Designing a minibinder against an arginine-rich helix

Arginine was the signature residue of this site, recurring along the target's last helix. Its side chain ends in a positive group that pairs with carboxylates and donates hydrogen bonds, while its long stem offers a surface for packing. The target was an ABC-type transport auxiliary lipoprotein component domain-containing protein from Sulfurovum, and the binder was a helical protein of 64 residues. All structures and outcomes here were computed from modelled interfaces, and none was measured.

Target sequence: MKKNIAILLIALGLLSGCSSKSDFYQLHPKSAPQADSIKSKRATVIGIAEVEVAEYLRKSEVVTRLSAGRVNVHDKALWAGSLAQNIQTVLAHNISTLLPHYTFLTSPWEEPIDDKYRIYVTIDRFDGYENGKVTLQGRWSLVDKAQNSVLYSESVNYTAQGGKTLDEIVDTQSRLIDRLSRRIASRIRTRI

Starting binder: NEIVEMMIQTVRGRAFYKEDILEDLEEAEESEENNKTMAELRVQIEFLISILKFLYRLRAALNQ

Predicted starting complex, target first:
């Protein structure tokens, strides 16, 4: 009698231990005030293509880097949706706030758009380290759609330090996307 | 017209240089001196951008 009760209690305890809660993370605009698009209906249209990310960044789980060759996959910490799409959305939000005289349209488009310029972004590395360091490496370009020519392109390699929790690492990652946004906006202002 | 193109390249280069300095200061440790310098750079950059926009319009008018 007592042995059967003990076995049952152990089994119930094992079943309870299988349930766990996941946390969901998003990148966010930094310090952006009310961030509406421009008010002009005839503003020049700039398209933002789908952001390309390296394969390891396509995971649902938040990944932190332990060393050059080793990562920690946080099976209970998930991106709320696609990281690539989140980067695109935050970039579009930040850049449109900085350049209110342009209209920014993000892919995918349900119908062809008549964009005069297009922005392409590729993210090769976007590492949160467990010590709170974050690195962002990638490339971006501004293309004149009518001339089918590259007006400006460059590689970026940013580093920032923040706190060590996943919340703080994601906040630091958001700061680097803000830095990239400011860089892109700066070059658009001088090139078009 | 080559003179207008030279002016564009010069003003753009100046704006680009000042924007790089601003970016470095935005990432540096905050101080009252840095905040003052950033404010001055922002004013200077806005002025250079306004000149650039004028030069782009001038170039377009000369190509008519």
């Amino acid at each position: 009698m007592k042995k059967n009760i003990a076995i049952l209690l152990i089994a119930l305890g094992l079943l309870s231990g299988c349930s766990s809660k996941s946390d969901f993370y998003q990148l966010h605009p930094k310090s952006a005030p009310q961030a509406d698009s421009i008010k002009s209906k005839r503003a020049t249209v700039i398209g933002i293509a789908e952001v390309e990310v390296a394969e390891y960044l396509r995971k649902s789980e938040v990944v932190t880097r332990l060393s050059a060759g080793r990562v920690n996959v946080h099976d209970k910490a998930l991106w709320a949706g696609s990281l690539a799409q989140n980067i695109q959305t935050v970039l579009a939000h930040n850049i449109s706030t900085l350049l209110p005289h342009y209209t920014f349209l993000t892919s995918p488009w349900e119908e062809p758009i008549d964009d005069k310029y297009r922005i392409y972004v590729t993210i090769d590395r976007f590492d949160g380290y467990e010590n709170g360091k974050v690195t962002l490496q990638g490339r971006w370009s501004l293309v004149d759609k009518a001339q089918n020519s590259v007006l400006y392109s460059e590689s970026v390699n940013y580093t920032a330090q923040g706190g060590k929790t996943l919340d703080e690492i994601v906040d630091t990652q958001s700061r680097l996307i803000d830095r990239l946004s400011r860089r892109i906006a700066s070059r658009i202002r001088t090139r078009i | 017209n080559e003179i207008v193109e030279m002016m564009i390249q010069t003003v753009r280069g100046r704006a680009f240089y000042k924007e790089d300095i601003l970016e470095d200061l935005e990432e540096a440790e905050e101080s009252e001196e840095n905040n003052k310098t950033m404010a001055e750079l922002r004013v200077q950059i806005e002025f250079l951008i306004s000149i650039l926009k004028f030069l782009y319009r001038l170039r377009a008018a000369l190509n008519q």

The site ran from Asp178 to Ile192 of the target, with arginines at 179, 182, 183, 187, 189 and 191. The binder's first helix lay along these, while its second met Arg189, Thr190 and Ile192. Each mutant was made from the best design so far, called the current lead, and compared with it. Every change was to the binder.

(1) Relative to the starting design, the mutant combining Glu19 to Tyr with Ile49 to Ala was predicted to bind worse. Glu19, in the first helix, had hydrogen-bonded to the target's Ser186 and formed salt bridges with Arg187 and Arg189. Ile49, in the second, had packed against Arg189 and Thr190. The mutant could not be placed reliably on the target, so the loss of either charge or nonpolar bulk might have been responsible.

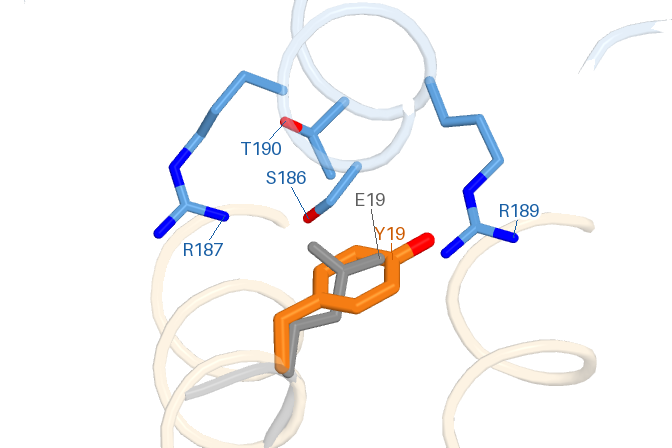
Glu19 to Tyr, laid onto the earlier pose near the target's Ser186, Arg187 and Arg189, with the old side chain gray, the new one orange and target residues blue. Throughout, dashed lines are the polar contacts of just the one model drawn; the text counts only contacts that most of the models share.

(2) Glu27 to Gln together with Tyr56 to Thr gave what was expected to be a weaker binder. Glu27 had rested on the target's Arg179 and paired with Arg182. At the opposite end of the site, Tyr56 had hydrogen-bonded to the Thr190 backbone and lain against Ile192. Glutamine lacks the charge and threonine the reach, but with no dependable model of the complex, neither could be singled out.

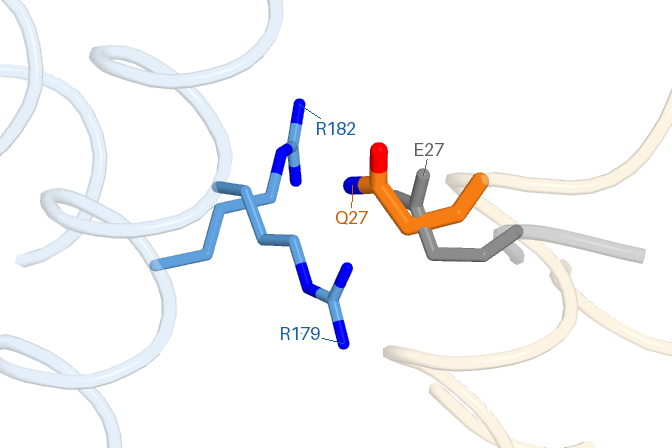
Glu27 to Gln, with the target's Arg179 and Arg182.

(3) The Glu26 to Tyr mutant was set against the current lead, still the starting design, and its predicted binding was superior. This first-helix position gave up a salt bridge to the target's Arg182 but kept packing against it, while Tyr56 slipped off Ile192. An aromatic ring can offer arginine a broad face, which may have been worth more here than a charge. The mutant became the current lead.

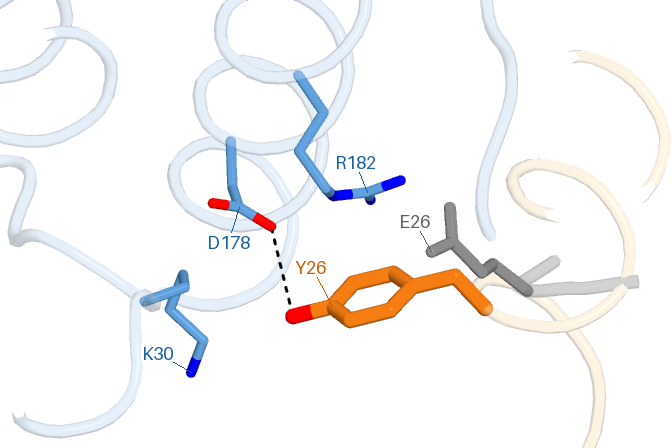
Glu26 to Tyr, with the target's Lys30, Asp178 and Arg182.

(4) Following Arg12 to Asp and Glu19 to Gln, predicted affinity increased over that of the current lead. Arg12 had packed against the target's Arg191 despite their like charges, whereas Asp12 formed salt bridges with Arg187 and Arg191. Gln19 lost the salt bridge to Arg189, but stayed against Ser186 and hydrogen-bonded to its backbone and to Arg187. Either change could have supplied the gain, and both were carried forward.

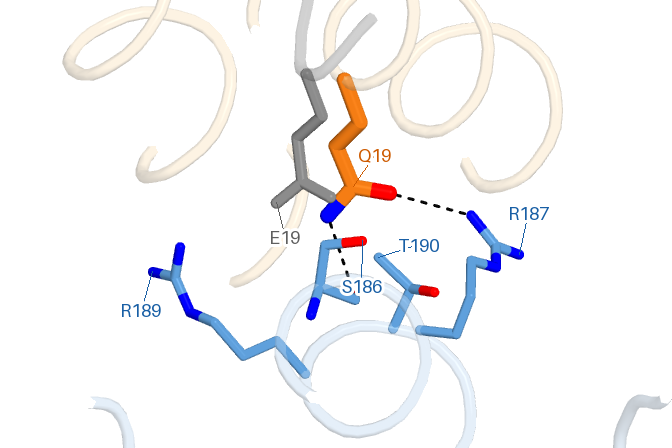
Glu19 to Gln, with the target's Ser186, Arg187, Arg189 and Thr190.

(5) Relative to the current lead, the mutant joining Gln19 to Glu with Glu46 to Trp was predicted to bind far worse. No trustworthy pose emerged. Glutamate lacks the amide that can donate a hydrogen bond to the target's Ser186 backbone. In the second helix, bulky, neutral tryptophan could not replace the salt bridge from Glu46 to Arg189. Their separate costs remained unknown.

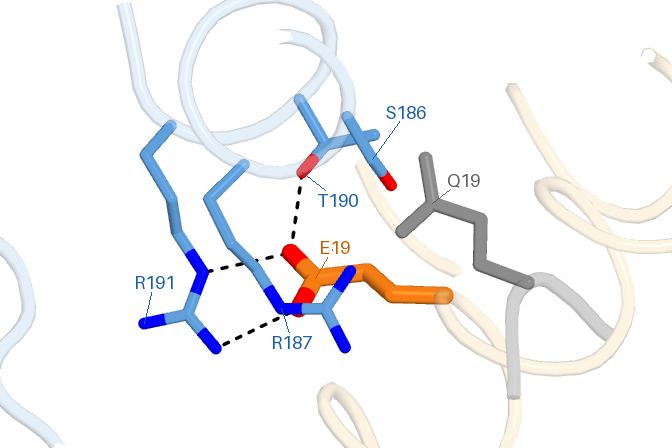
Gln19 to Glu, with the target's Ser186, Arg187, Thr190 and Arg191.

(6) Tyr56 to Phe gave what was modelled as a much weaker binder. Removing only a hydroxyl abolished the hydrogen bond to the target's Thr190 backbone and left the ring merely grazing Thr190, Arg191 and Ile192. The binder's Ile49 also lost its packing on Thr190, suggesting that the hydroxyl helped seat the second helix.

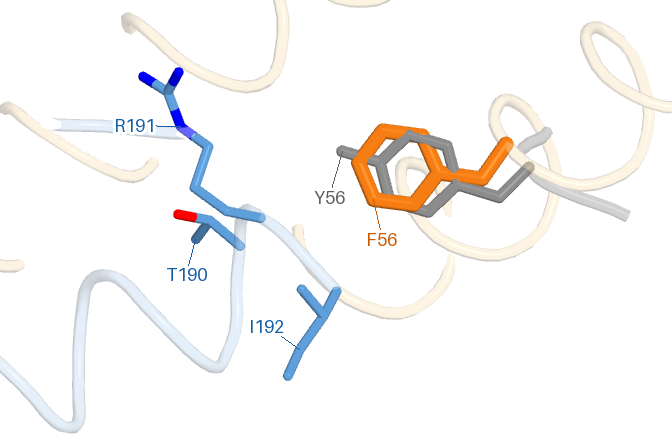
Tyr56 to Phe, with the target's Thr190, Arg191 and Ile192.

(7) The mutant carrying Glu23 to Asp and Glu46 to Asn was set against the current lead, and its predicted binding was far inferior. Glu23, in the first helix, had both packed and paired with the target's Arg183, and Glu46 had paired with Arg189. Both replacements were shorter, and asparagine was also uncharged. Lost reach or charge was a plausible cause, but the pose was too uncertain to tell.

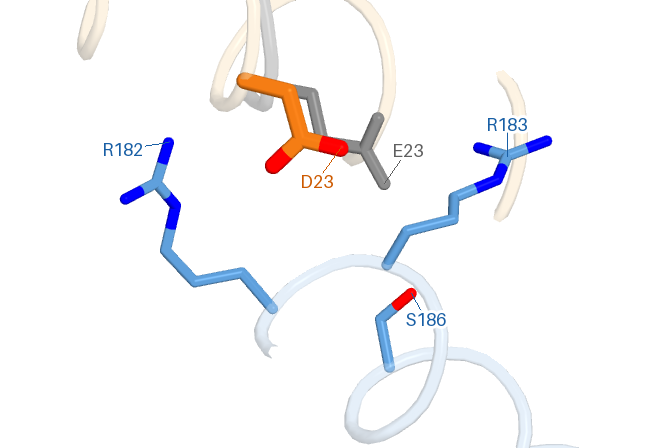
Glu23 to Asp, with the target's Arg182, Arg183 and Ser186.

(8) With Ile45 to Thr and Tyr56 to Arg, predicted affinity fell far below that of the current lead. Ile45 had only brushed the target's Arg189, and Thr45 made no lasting contact. Arg56 kept the hydrogen bond to the Thr190 backbone, but Glu46 lost its salt bridge to Arg189. That hydrogen bond alone was evidently not enough. Added positive charge may have hurt, although the change at 45 could also have contributed.

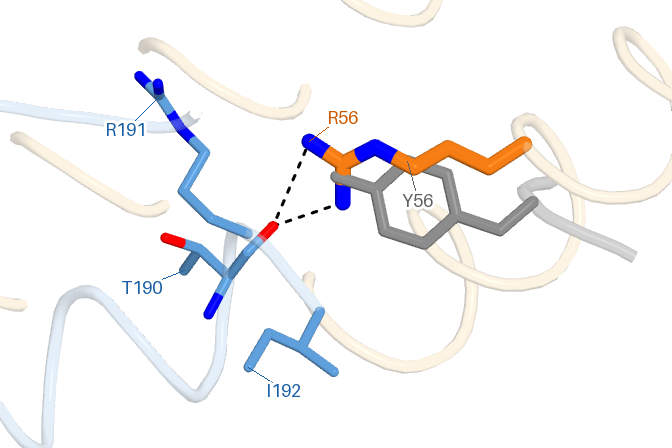
Tyr56 to Arg, with the target's Thr190, Arg191 and Ile192.

(9) Relative to the current lead, the Phe16 to Glu mutant was predicted to bind far better. The first-helix phenylalanine had packed against the target's Tyr152, Arg183 and Arg187. Glutamate packed against Arg187 and Thr190, formed salt bridges with Arg187 and Arg191, and hydrogen-bonded to Thr190. It apparently satisfied charged and polar groups that a ring could only cover. This mutant became the current lead.

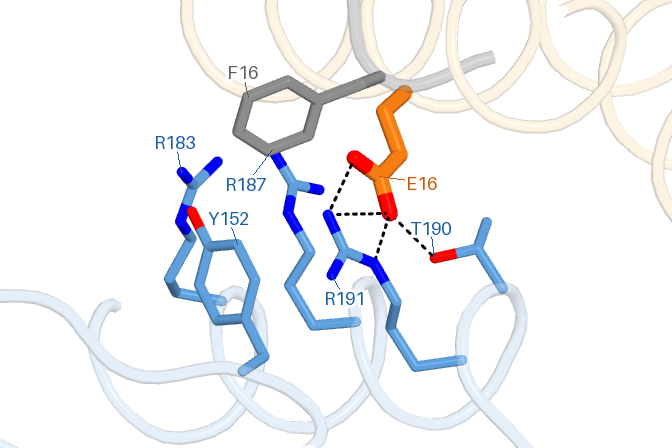
Phe16 to Glu, with the target's Tyr152, Arg183, Arg187, Thr190 and Arg191.

(10) Glu16 to Asp paired with Glu46 to Lys was expected to make a weaker binder. Asp16 kept the contacts of the glutamate, but Lys46 had no steady partner in place of the target's Arg189. Nearby, the binder's Asp12 gained a hydrogen bond to Thr190, and Gln19 switched from Arg187 to Arg189. The charge reversal at 46 was the likelier cause, though it was not tested alone.

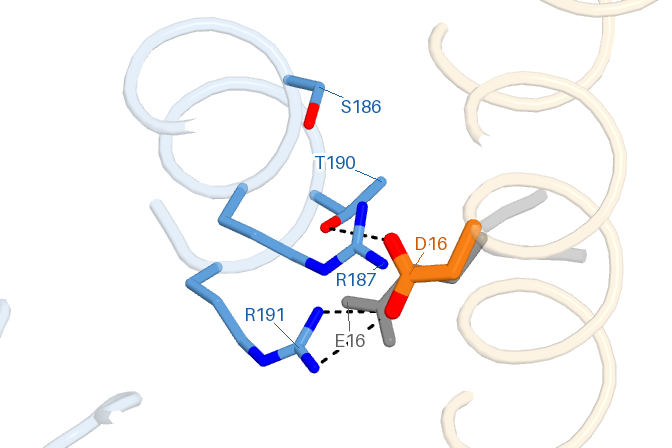
Glu16 to Asp, with the target's Ser186, Arg187, Thr190 and Arg191.

(11) The Tyr26 to Glu mutant was set against the current lead, and its predicted binding was far inferior. Tyrosine by now hydrogen-bonded to the target's Arg182 as well as packing on it. Glutamate restored the original salt bridge and still packed there, but Ile49 lost touch with Thr190. As in mutant 3, the ring appeared to suit Arg182 better than a carboxylate did.

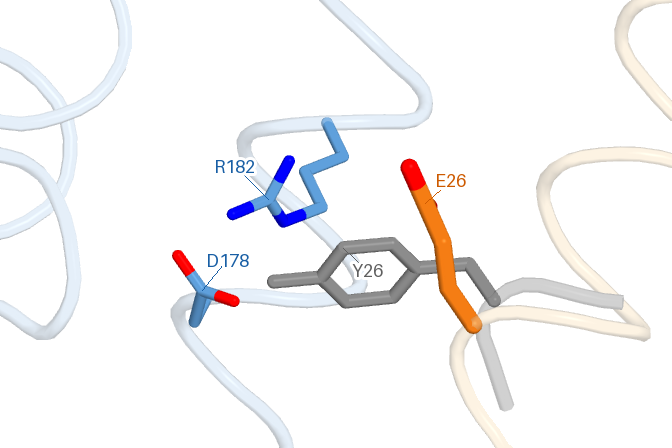
Tyr26 to Glu, with the target's Asp178 and Arg182.

(12) Following Asp20 to Ser, predicted affinity dropped steeply from that of the current lead. From the first helix, Asp20 had bridged the target's Arg183 and Arg187, and serine held neither. Glu16 picked up Arg183 but let go of Thr190 and Arg191, while Glu27 paired with Arg182. Asp20 therefore seemed to matter both directly and by leaving Glu16 free for other partners.

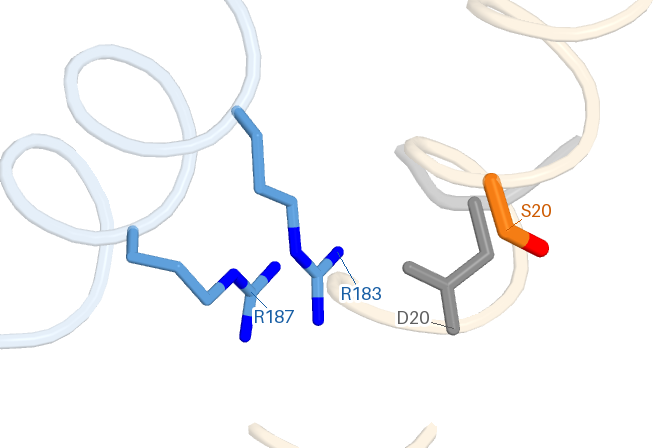
Asp20 to Ser, with the target's Arg183 and Arg187.

(13) Relative to the current lead, which now carried Glu16, the Tyr56 to Phe mutant was predicted to bind worse. This time the ring stayed packed against the target's Arg191 and Ile192, and only the hydrogen bond to the Thr190 backbone disappeared. The predicted penalty was smaller than in mutant 6, but again pointed to the hydroxyl.

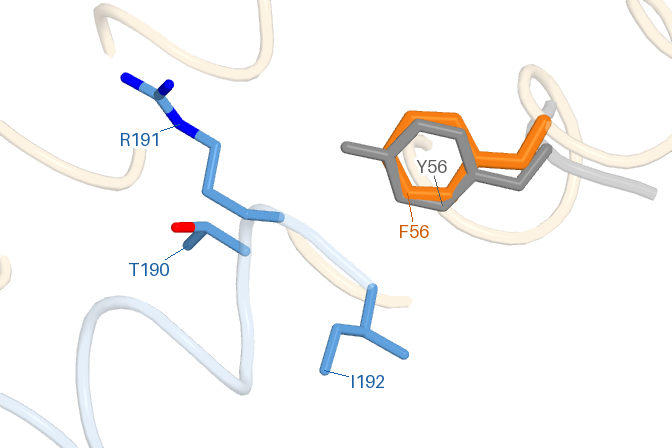
Tyr56 to Phe, with the target's Thr190, Arg191 and Ile192.

(14) Glu16 to Asp combined with Glu46 to Arg gave what was computed to be a weaker binder. Asp16 again preserved the glutamate's contacts, and Asp12 and Gln19 rearranged as in mutant 10. Arg46, like lysine, found no stable contact on the target. A positive side chain seemed ill suited to facing Arg189, although a cost from shortening residue 16 could not be excluded.

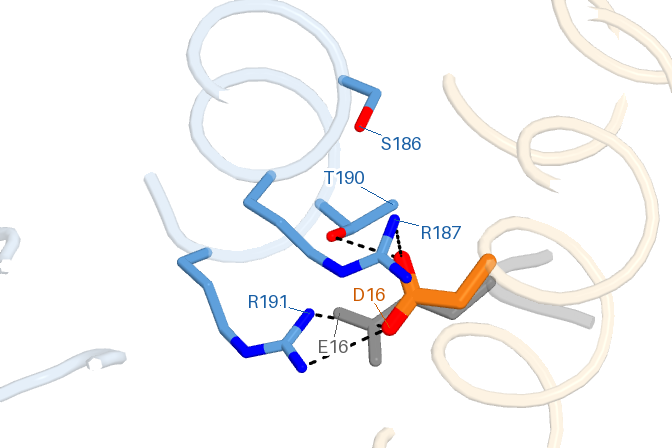
Glu16 to Asp, with the target's Ser186, Arg187, Thr190 and Arg191.

(15) The mutant with Gln19 to Lys and Ile49 to Ala was set against the current lead, and its predicted binding was far inferior. It settled into no convincing pose. Lysine put a positive charge where glutamine had hydrogen-bonded to the target's Ser186 and Arg187, and alanine removed the bulk that had covered Arg189 and Thr190. As in mutant 1, the effect of Ala49 could not be separated from the change at 19.

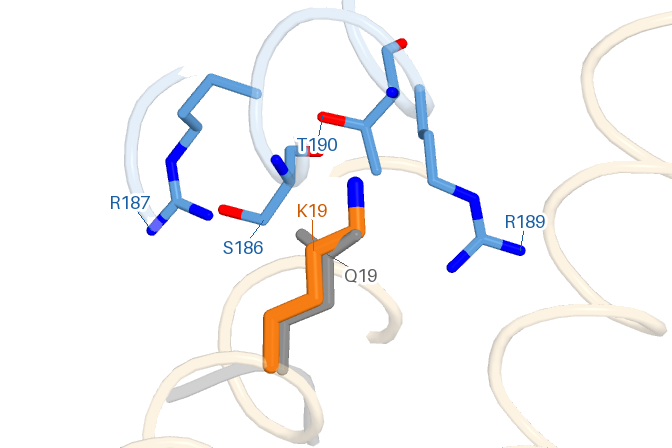
Gln19 to Lys, laid onto the earlier pose near the target's Ser186, Arg187, Arg189 and Thr190.

(16) After Asp12 to Arg and Lys53 to His, predicted affinity rose above that of the current lead. Arg12 traded a salt bridge with the target's Arg191 for packing against it, like charges notwithstanding. In the second helix, His53 hydrogen-bonded to the backbone of Arg189 and Ile192, as lysine had. The contacts did not explain the gain, though a mostly neutral histidine might have eased repulsion. Both changes were carried forward.

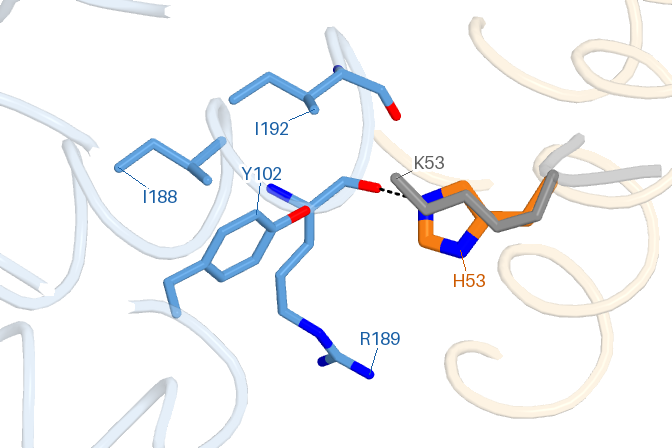
Lys53 to His, with the target's Tyr102, Ile188, Arg189 and Ile192.

(17) Relative to the current lead, the mutant combining Gln19 to Glu with Glu23 to Lys was predicted to bind far worse. Glu19 paired with the target's Arg189 and stayed against Ser186, but lost the glutamine's hydrogen bonds. Lys23 kept none of Glu23's contacts with Arg183 and Ser186, and a new salt bridge from Glu27 to Arg179 did not compensate. The charge reversal beside Arg183 was a likely contributor, but was not isolated.

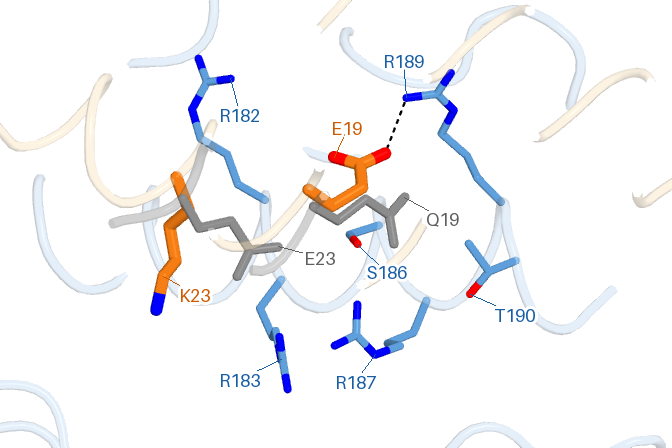
Gln19 to Glu and Glu23 to Lys, with the target's Arg182, Arg183, Ser186, Arg187 and Arg189.

The best design overall was mutant 16, which had a confidently modelled interface and was predicted to bind far better than the start. It retained Phe16 to Glu, Glu19 to Gln, Glu26 to Tyr and Lys53 to His, with position 12 back at arginine.

Final binder: NEIVEMMIQTVRGRAEYKQDILEDLYEAEESEENNKTMAELRVQIEFLISILHFLYRLRAALNQ

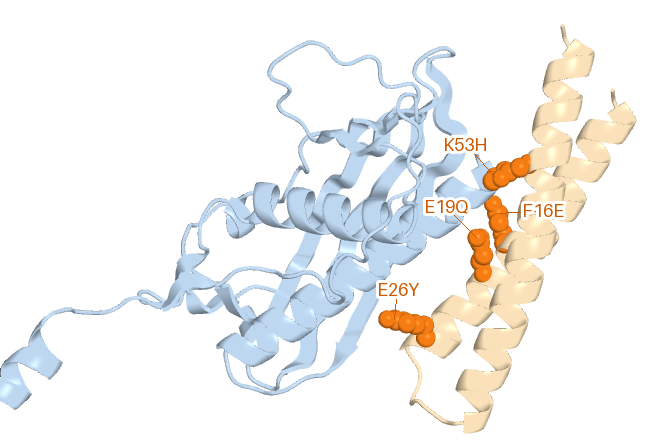
The final complex, with the target pale blue, the binder pale orange and side chains that differ from the start as orange spheres.

The predictions favored a binder with acidic side chains facing the middle of the arginine row. Single changes supported Glu16, between the target's Arg187 and Arg191, and Asp20, between Arg183 and Arg187. They also supported tyrosine at 26, against Arg182, and at 56, where the hydroxyl reached the Thr190 backbone. Paired changes gave less certain support to Glu23 at Arg183, Glu46 at Arg189, a neutral amide at 19 beside Ser186, a bulky nonpolar residue at 49 over Thr190, and histidine at 53 against the terminal backbone. Position 12 accommodated either charge.

The changes to avoid, by these predictions, were removing the charge at 20 or the hydroxyl at 56, and probably placing positive residues at 19, 23, 46 or 56. Nor did every arginine call for an acid, since at Arg182 the models preferred an aromatic ring to a salt bridge.